# Reading a nanobody interface with an anti-sigma factor antagonist

Our starting design is a 115-residue nanobody, modelled against an anti-sigma factor antagonist from Pseudomonadota. Every structure and binding effect we discuss is computed, and none is measured.

Target sequence: MNVKLTFKREDRDNQAVLLRVKGDVTIHTSPRLREELKPLFSASMKEVHVALDDVGFMDSSGIATLVEGLQWARMTGGHFVLSGLSENVRDVFELAKLDTVFDIEDSTA

Starting nanobody: QVQLQESGGGLVQAGGSLRLSCAVSGISVSSANLYWYRQAPGKQRELVAIIMSEGLTLYADSAKGRFTISRDNTKNTVYLQMDNLKPEDTAVYYCNAFRDTDSYWGQGTQVTVSS

A model of the two together, with the target as the first chain:
């Protein structure tokens, strides 16, 4: 069964972009996240921000895709920021020690 | 109608073992991330272990080497095997399932480790 994962890109000042993600990020949908995320990392982009407020579920494949995004940011010299992690997803990040390598922000109004 | 029921707690001597069970209904344990938390009196609830939907397991530092999370998909049950128990492990242990932005909790089972 195809599970919909949807995205909204919002360009911001200072060479930054916000990508809003809605749905579940799983082994079946993480390739779509990868396709949307990879083009955001260019030499001129200073910040890529992924808002996960509407992500209802994330498995290890979703986390791995975000780790790949961090690697791309490091290769381009940009800043990679996550926000809107649910309490359960944040607990996974903390137990895996990923909270020490990602910039994780609270959701902003 | 997701429901979680913990069992297997009790009183045990330091150095002993217990196996906690979490019987799950309303979702498959293979389609959700399953968590064990604990809360000791006067302390914040803390995460102990996770088994993710694909089977990846993660442990808090306090649990590594002593506790093992596992599951049985045919019984739709998650386990926490606790070995070499210490008085500091005394707490109410909670099973938690996460799916579809919702977090589902059991009622908890008391584990008491006497010195």
């Amino acid at each position: 069964m195809n599970v919909k994962l949807t995205f909204k890109r919002e360009d911001r000042d200072n060479q930054a972009v916000l990508l809003r993600v809605k749905g579940d990020v799983t082994i079946h949908t993480s390739p779509r996240l990868r396709e949307e995320l990879k083009p955001l990392f260019s030499a001129s982009m200073k910040e890529v921000h992924v808002a996960l407020d509407d992500v209802g579920f994330m498995d290890s494949s979703g986390i791995a895709t975000l780790v790949e995004g961090l690697q791309w940011a490091r290769m381009t010299g940009g800043h990679f920021v996550l926000s809107g992690l649910s309490e359960n997803v944040r607990d996974v990040f903390e137990l895996a020690k990923l909270d020490t390598v990602f910039d994780i922000e609270d959701s902003t109004a | 109608q997701v429901q979680l029921q913990e069992s297997g707690g009790g009183l045990v001597q330091a150095g002993g073992s217990l196996r906690l069970s979490c019987a799950v209904s309303g979702i498959s344990v293979s389609s959700a991330n399953l968590y064990w938390y604990r809360q000791a009196p006067g302390k914040q609830r803390e995460l102990v272990a996770i088994i993710m939907s694909e089977g990846l397991t993660l442990y808090a530092d306090s649990a590594k080497g002593r506790f093992t999370i596992s599951r049985d998909n045919t019984k739709n049950t998650v386990y926490l095997q606790m070995d070499n128990l210490k008085p500091e492990d005394t707490a109410v242990y909670y099973c938690n399932a996460f799916r579809d932005t919702d977090s589902y909790w059991g009622q908890g089972t008391q584990v008491t480790v006497s010195s």

Numbering runs sequentially along each chain, without an antibody scheme, and all changes are made in the binder.

How does the nanobody sit? In CDR1, Asn33 lies against target Phe57 and hydrogen-bonds to the backbone of target Met58. In CDR2, Met52 and Glu54 cover target Asp59 and Ser60. In CDR3, Phe98 and Arg99 also meet target Phe57, and Arg99 forms a salt bridge with target Asp24.

A target helix presents Asn88, Asp91, Val92 and Leu95. The binder meets its polar side chains with Tyr35, Tyr37, Asn96 and Ser103, and its hydrophobic ones with Leu47, Ile50 and Leu58. Just beyond it, binder Asp61 pairs with target Lys97.

## Around target Asn88, Asp24 and Ser60

Round 1. What do Y35N and N96D do to complex formation?

Prediction: Complex formation is disfavoured. In the starting design, binder Tyr35 rests on target Asn88 and Val92, and both it and binder Asn96 hydrogen-bond to that asparagine. The variant cannot be placed reliably, so we can only infer the cause: Asn35 may be too short, and Asp96 may bring an unwelcome negative charge near target Asp91. The start remains our working design.

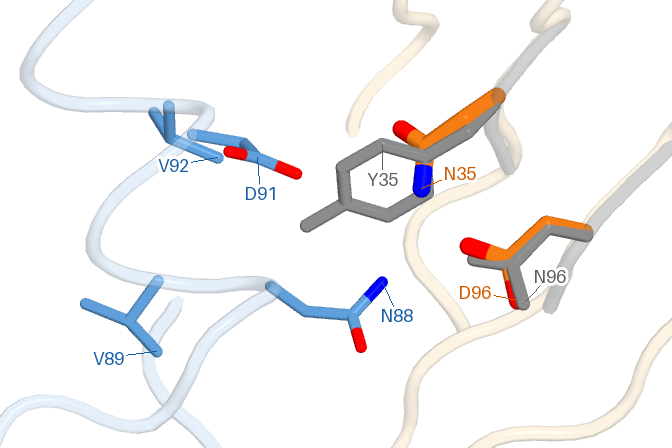
Y35N and N96D laid onto the earlier pose, with old side chains gray, new ones orange, and target Asn88, Asp91 and Val92 blue. Each close-up shows one of several predicted models, with close polar atoms joined by dashes; only those that persist from model to model count as bonds in the text.

Round 2. Does binding get worse or better with L56Y and D100R?

Prediction: Better, most likely. Binder Asp100 sits near the like charge of target Asp24, whereas Arg100 forms a salt bridge with it and touches target Val3. Arg100 also takes over binder Thr101's backbone hydrogen bond to target Gly56. In CDR2, Tyr56 settles against target Ser60, which Leu56 only grazes, while Met52 lets go of that serine. Turning repulsion into attraction is a plausible explanation, though this round cannot divide the credit. Both changes enter the working design.

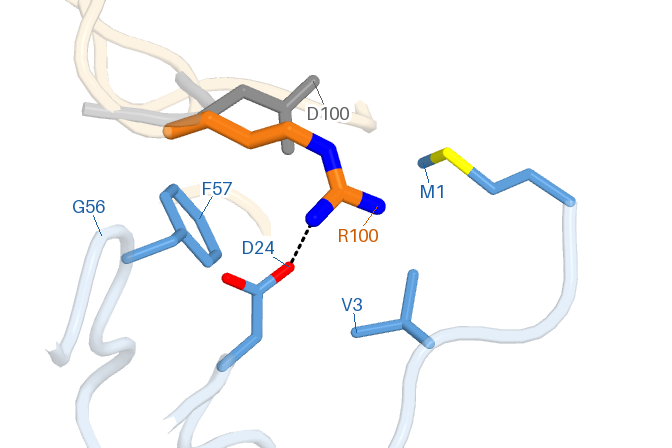
D100R with target Val3, Asp24, Gly56 and Phe57.

Round 3. What follows for target engagement from S31T, M52F and D102G?

Prediction: Probably stronger engagement. Binder Phe52 keeps methionine's contacts with target Asp59 and Val92 and adds Ser60 and Ile63, suggesting that the ring fills this partly hydrophobic patch more fully. Binder position 31 only brushes target Phe57 with either side chain, and position 102 has no lasting contact before or after.

Elsewhere, binder Glu54 gains a hydrogen bond to the backbone of target Ser61, while binder Tyr35 loses its hydrogen bond and Ile50 its packing against the helix. We carry all three changes forward without knowing their separate shares.

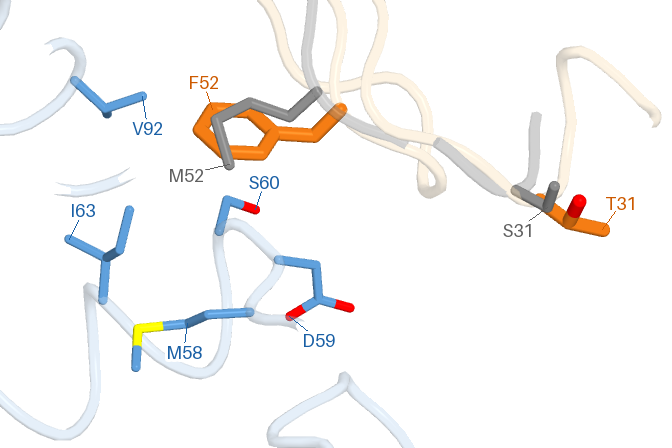
M52F and S31T with target Asp59, Ser60, Ile63 and Val92.

## Along the target helix from Asn88 to Leu95

Round 4. Is binding enhanced by Y35F, F52W and N96H?

Prediction: No, it is expected to be greatly diminished. Binder Tyr35 and Asn96 both meet target Asn88, and these changes remove a hydroxyl from one and replace the other's amide with a ring. Tryptophan may also overfill the space binder Phe52 occupies by target Ile63. No dependable arrangement of the complex emerges to separate these possibilities, and we keep none of the changes.

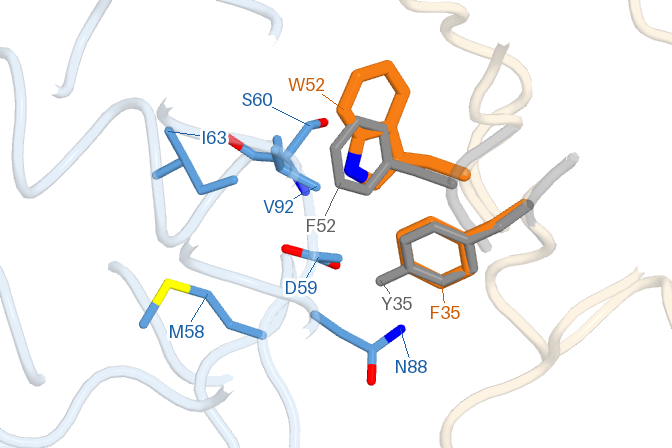
F52W and Y35F laid onto the earlier pose, with target Asp59, Ile63, Asn88 and Val92.

Round 5. Do Y35G and L58Y damage binding?

Prediction: They do; modelled binding suffers badly, and the nanobody's placement becomes uncertain. Glycine removes the binder ring that rests on target Asn88. Tyrosine adds bulk where binder Leu58 lightly touches target Val92, Leu95 and Ala96. A gap, crowding or both could be responsible, and the working design stands.

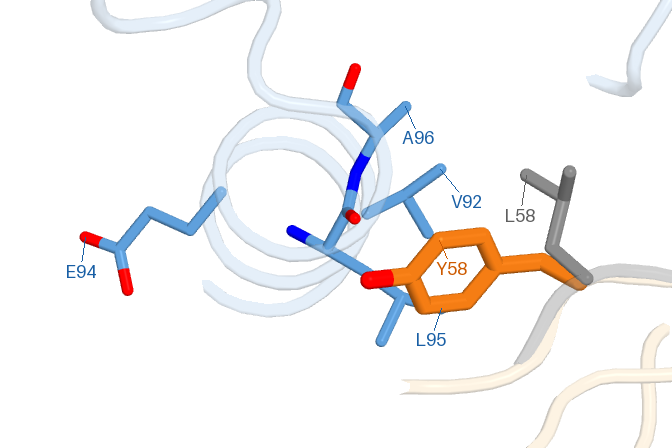
L58Y from the paired variant, laid onto the earlier pose beside target Val92, Leu95 and Ala96.

Round 6. What does L58Y alone do to complex formation?

Prediction: Complex formation is strongly disfavoured, again with no trustworthy placement. This change is therefore enough to cause a large loss even with binder Tyr35 intact. Light contact need not mean spare room: the space beside target Leu95 may admit leucine but exclude a longer, rigid ring. We retain binder Leu58.

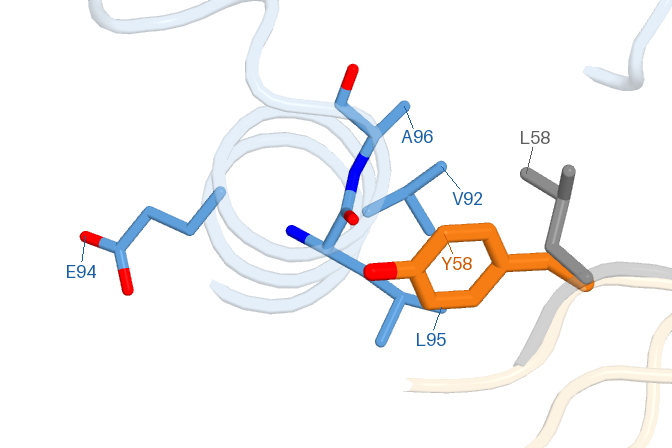
L58Y laid onto the earlier pose beside target Val92, Glu94, Leu95 and Ala96.

Round 7. Can you tell whether binding gets worse or better with Y59M?

Prediction: Most likely neither. Tyrosine and methionine at this CDR2 position both just skim target Leu95, so there is presumably little to gain or lose. Notice how differently neighbouring positions can respond. The working design keeps Tyr59.

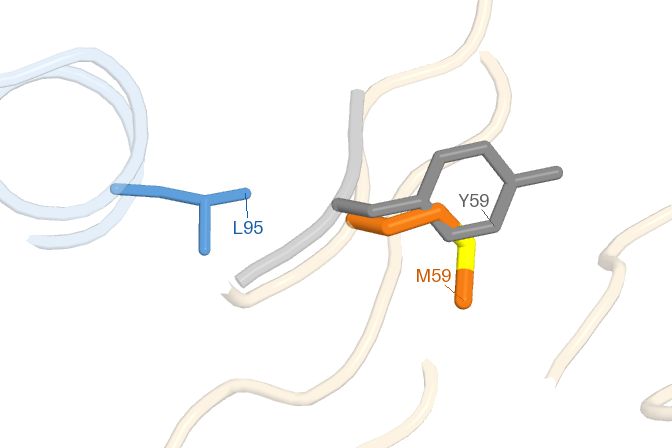
Y59M beside target Leu95.

## The target's Phe57 loop and its neighbours

Round 8. What is the consequence of N33D for engagement?

Prediction: Probably far weaker engagement, with no convincing bound arrangement. Binder Asn33 lies on target Phe57 and hydrogen-bonds to the backbone of target Met58. Aspartate has almost the same shape, but it is charged and its side chain cannot ordinarily donate a hydrogen bond. Either difference could explain the loss, and Asn33 stays.

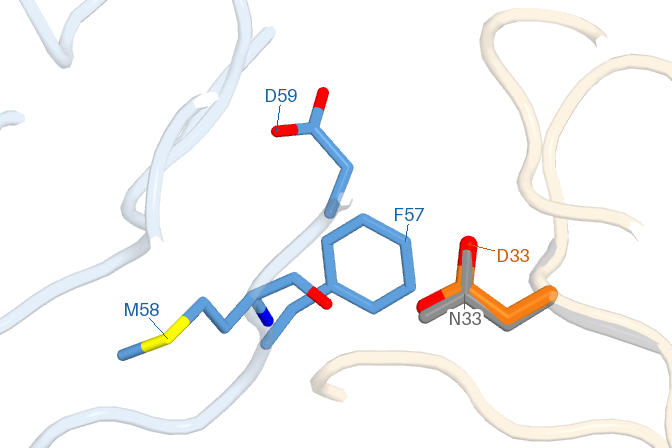
N33D laid onto the earlier pose, with target Phe57, Met58 and Asp59.

Round 9. Do N33Q and L58W enhance binding?

Prediction: No, computed binding is sharply diminished, and the new contacts cannot be read with confidence. Glutamine keeps the amide of binder Asn33 but may overshoot the backbone of target Met58. Tryptophan puts another large ring beside target Leu95, recalling round 6. We cannot apportion the blame, and neither change is adopted.

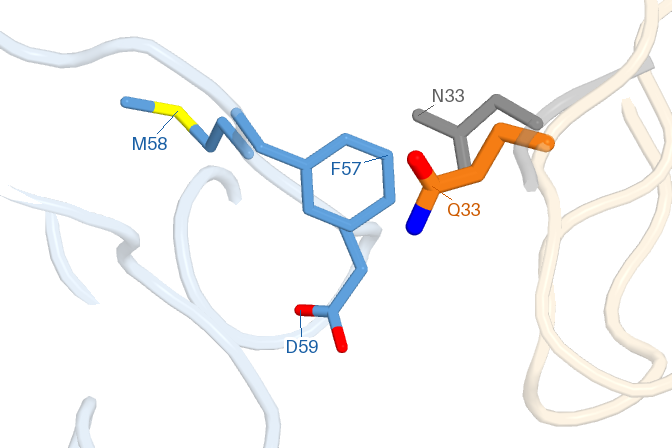
N33Q laid onto the earlier pose, with target Phe57, Met58 and Asp59.

Round 10. Is binding damaged by F52H, Y59F and N96H?

Prediction: It is; binding is expected to suffer severely, and no reliable complex appears. Histidine puts a more polar ring where binder Phe52 meets target Ile63 and Val92, while replacing binder Asn96 may disturb its hydrogen bond to target Asn88. Binder position 59 tolerates methionine, making it a less likely culprit, though this round isolates nothing. The working design is unchanged.

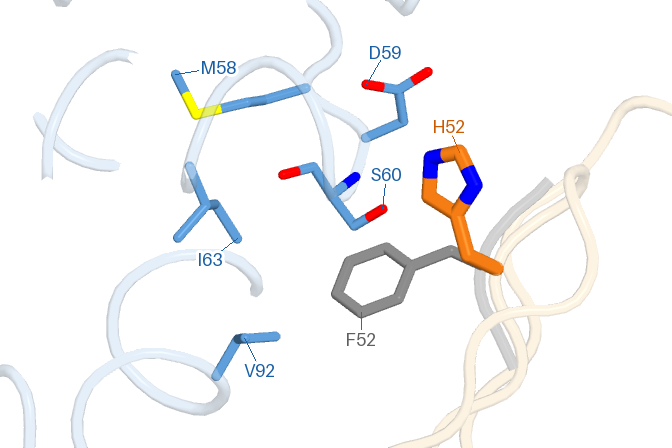
F52H laid onto the earlier pose, with target Asp59, Ser60, Ile63 and Val92.

Round 11. How does complex formation respond to F52Y, L58F and S103R?

Prediction: It is heavily disfavoured, leaving the bound position unresolved. The binder gains a hydroxyl on the ring by target Ile63, an aromatic group by target Leu95, and a long, charged side chain where Ser103 scarcely reaches target Asn88. Any of these additions might crowd the interface, and all are set aside.

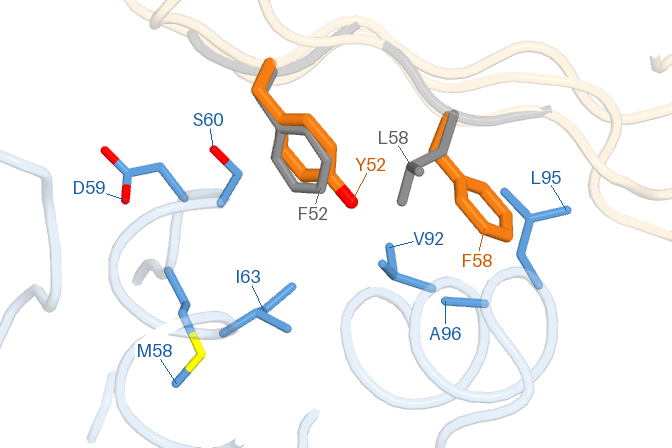
F52Y and L58F laid onto the earlier pose, with target Ser60, Ile63, Val92 and Leu95.

Round 12. Would you expect worse or better binding with N33V?

Prediction: Much worse, most likely, and without a credible placement. Valine might seem a good neighbour for target Phe57, but its side chain cannot hydrogen-bond to the backbone of target Met58. Together with N33D, this suggests that the site depends on asparagine's neutral amide, which we keep.

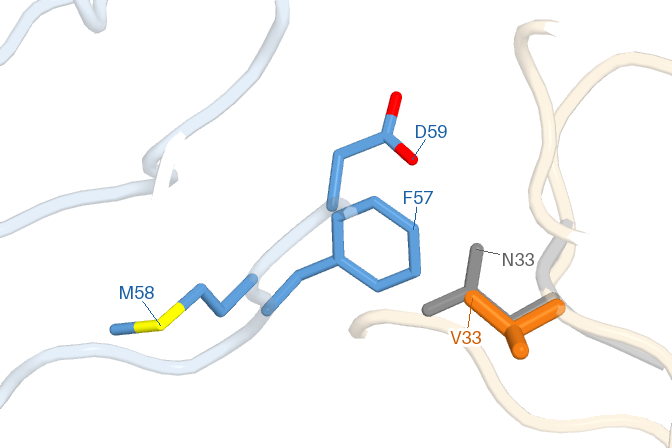
N33V with target Phe57, Met58 and Asp59.

## CDR3 and the surface around target Gly56

Round 13. What does F98G mean for engagement?

Prediction: Probably stronger engagement. Binder Phe98 presses against target Phe57 and Asn88, which Gly98 hardly reaches, so the local contacts do not explain the gain. Look at the neighbours. Binder Arg100 leaves target Val3 and Asp24 and gains a hydrogen bond to the backbone of target Leu52. Binder Arg99 takes up the salt bridge with target Asp24, and binder Leu58 closes onto target Leu95.

Removing the ring, or adding glycine's flexibility, may let CDR3 settle more favourably. F98G joins the working design.

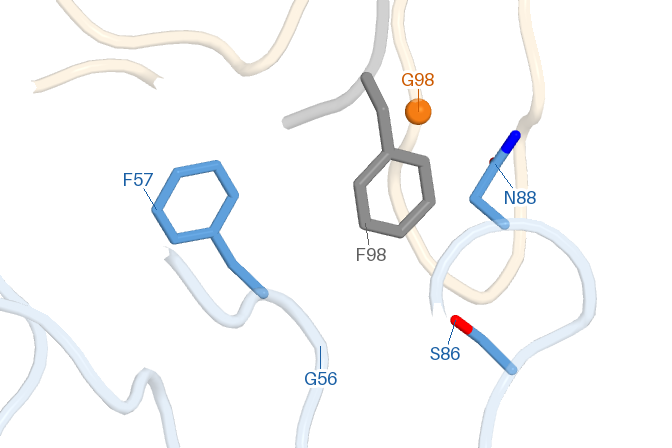
F98G with target Gly56, Phe57, Ser86 and Asn88.

Round 14. Is binding enhanced by N33Y, Y56H and R100K?

Prediction: No, it is predicted to fall steeply. In the working design, Arg100 hydrogen-bonds to the target backbone at Leu52, Asp53, Val55, Gly56 and Gly84, and rests against target Ser86. Lys100 holds no steady contact despite carrying the same charge.

Binder Tyr33 preserves the contacts with target Phe57 and Met58, and binder His56 replaces packing on target Ser60 with a hydrogen bond. Along the helix, binder Tyr35 and Ile50 gain contacts while Tyr37 and Leu47 lose some. The missing arginine network is a reasonable suspect, but the changes come together, and none is retained.

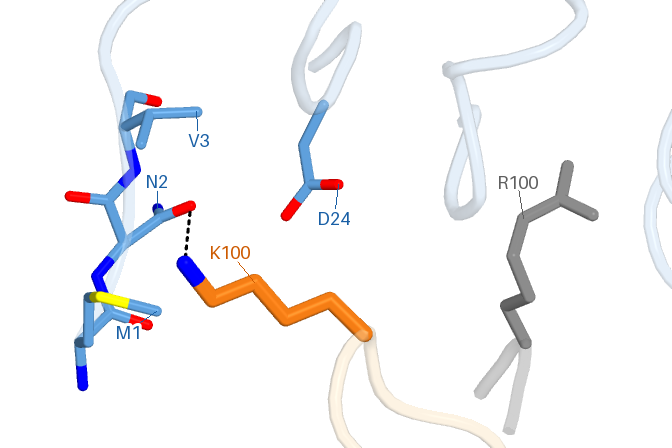
R100K with the old binder laid onto the new pose, beside target Met1, Asn2, Val3 and Asp24.

Round 15. Does F52H by itself damage binding?

Prediction: It does; modelled binding suffers greatly, and the variant finds no clear seat. Binder Phe52 now lies against target Asp59, Ser60 and Ile63. Histidine is also aromatic, but it is smaller and more polar, so the fit probably depends on phenylalanine's shape and hydrophobic surface. Phe52 stays.

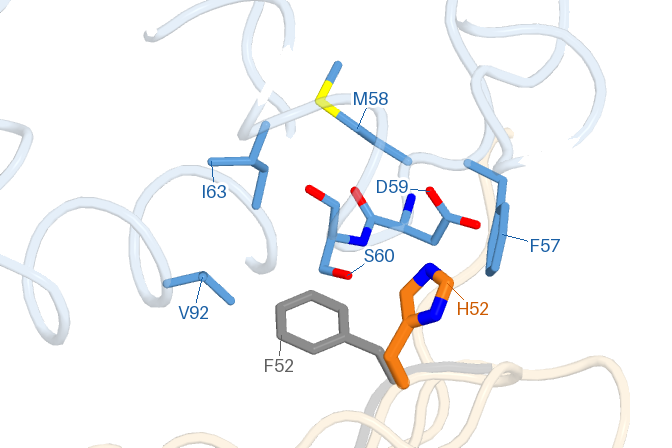
F52H laid onto the earlier pose, with target Phe57, Asp59, Ser60 and Ile63.

Round 16. What happens to complex formation with R100G?

Prediction: It is disfavoured. Binder Gly100 makes only glancing contact with target Gly56 and Phe57, the arginine's hydrogen bonds vanish, and binder Leu58 loses its packing against target Leu95. This single change supports the inference that the arginine side chain helps anchor CDR3, and we keep Arg100.

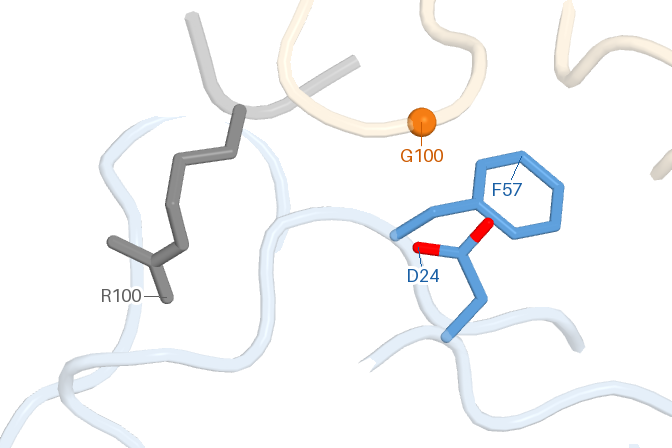
R100G with the old binder laid onto the new pose, beside target Asp24 and Phe57.

Round 17. Does binding get worse or better with R100D?

Prediction: Worse, most likely. Binder Asp100 keeps the backbone-to-backbone hydrogen bond with target Gly56 and still touches target Ser86, but the bonds to target Leu52, Asp53, Val55 and Gly84 are gone. Binder Leu58 again loosens from target Leu95. Like glycine, aspartate lacks arginine's reach and side-chain donors, which may explain both results. Arg100 remains.

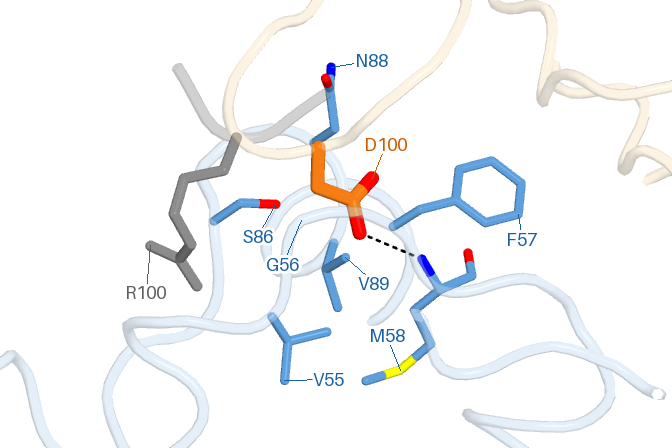
R100D with target Val55, Gly56, Phe57 and Ser86.

## The whole interface

The best design overall is the working design from round 13, carrying S31T, M52F, L56Y, F98G, D100R and D102G. It is predicted to bind far better than the start, and its interface is modelled with confidence.

Final nanobody: QVQLQESGGGLVQAGGSLRLSCAVSGISVSTANLYWYRQAPGKQRELVAIIFSEGYTLYADSAKGRFTISRDNTKNTVYLQMDNLKPEDTAVYYCNAGRRTGSYWGQGTQVTVSS

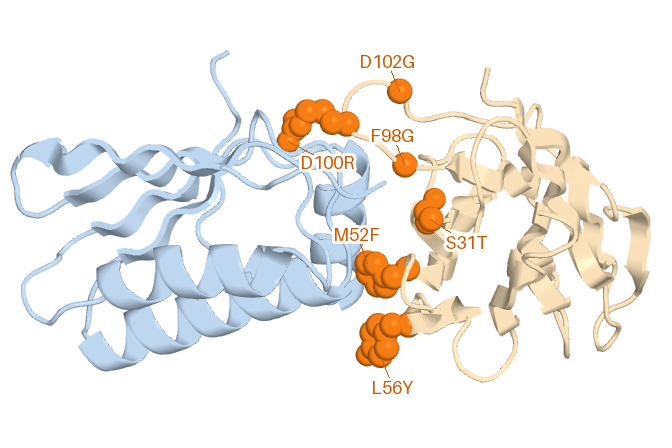
The whole final complex, with the target pale blue, the binder pale orange and side chains that differ from the start as orange spheres.

So what does this target want? In CDR3, the predictions favour arginine at position 100, offering hydrogen bonds to the target's loop backbone, alongside glycine at 98 and an Arg99 that pairs with target Asp24. In CDR1 they favour Asn33 against target Phe57 and Met58. In CDR2 they favour the nonpolar ring of Phe52 by target Ile63 and the modest bulk of Leu58 by target Leu95.

Around these, binder Tyr35, Tyr37 and Asn96 meet the polar end of the target helix, and binder Leu47 covers its hydrophobic face. Binder Glu54 and Tyr56 contact target Ser60, and binder Asp61 pairs with target Lys97. None of these is tested on its own.

The predictions argue against aspartate or valine at binder position 33, histidine at 52, tyrosine at 58, and glycine or aspartate at 100. Larger rings at 52, other aromatics at 58 and replacements at 35 or 96 also look risky, although that evidence comes only from combined changes.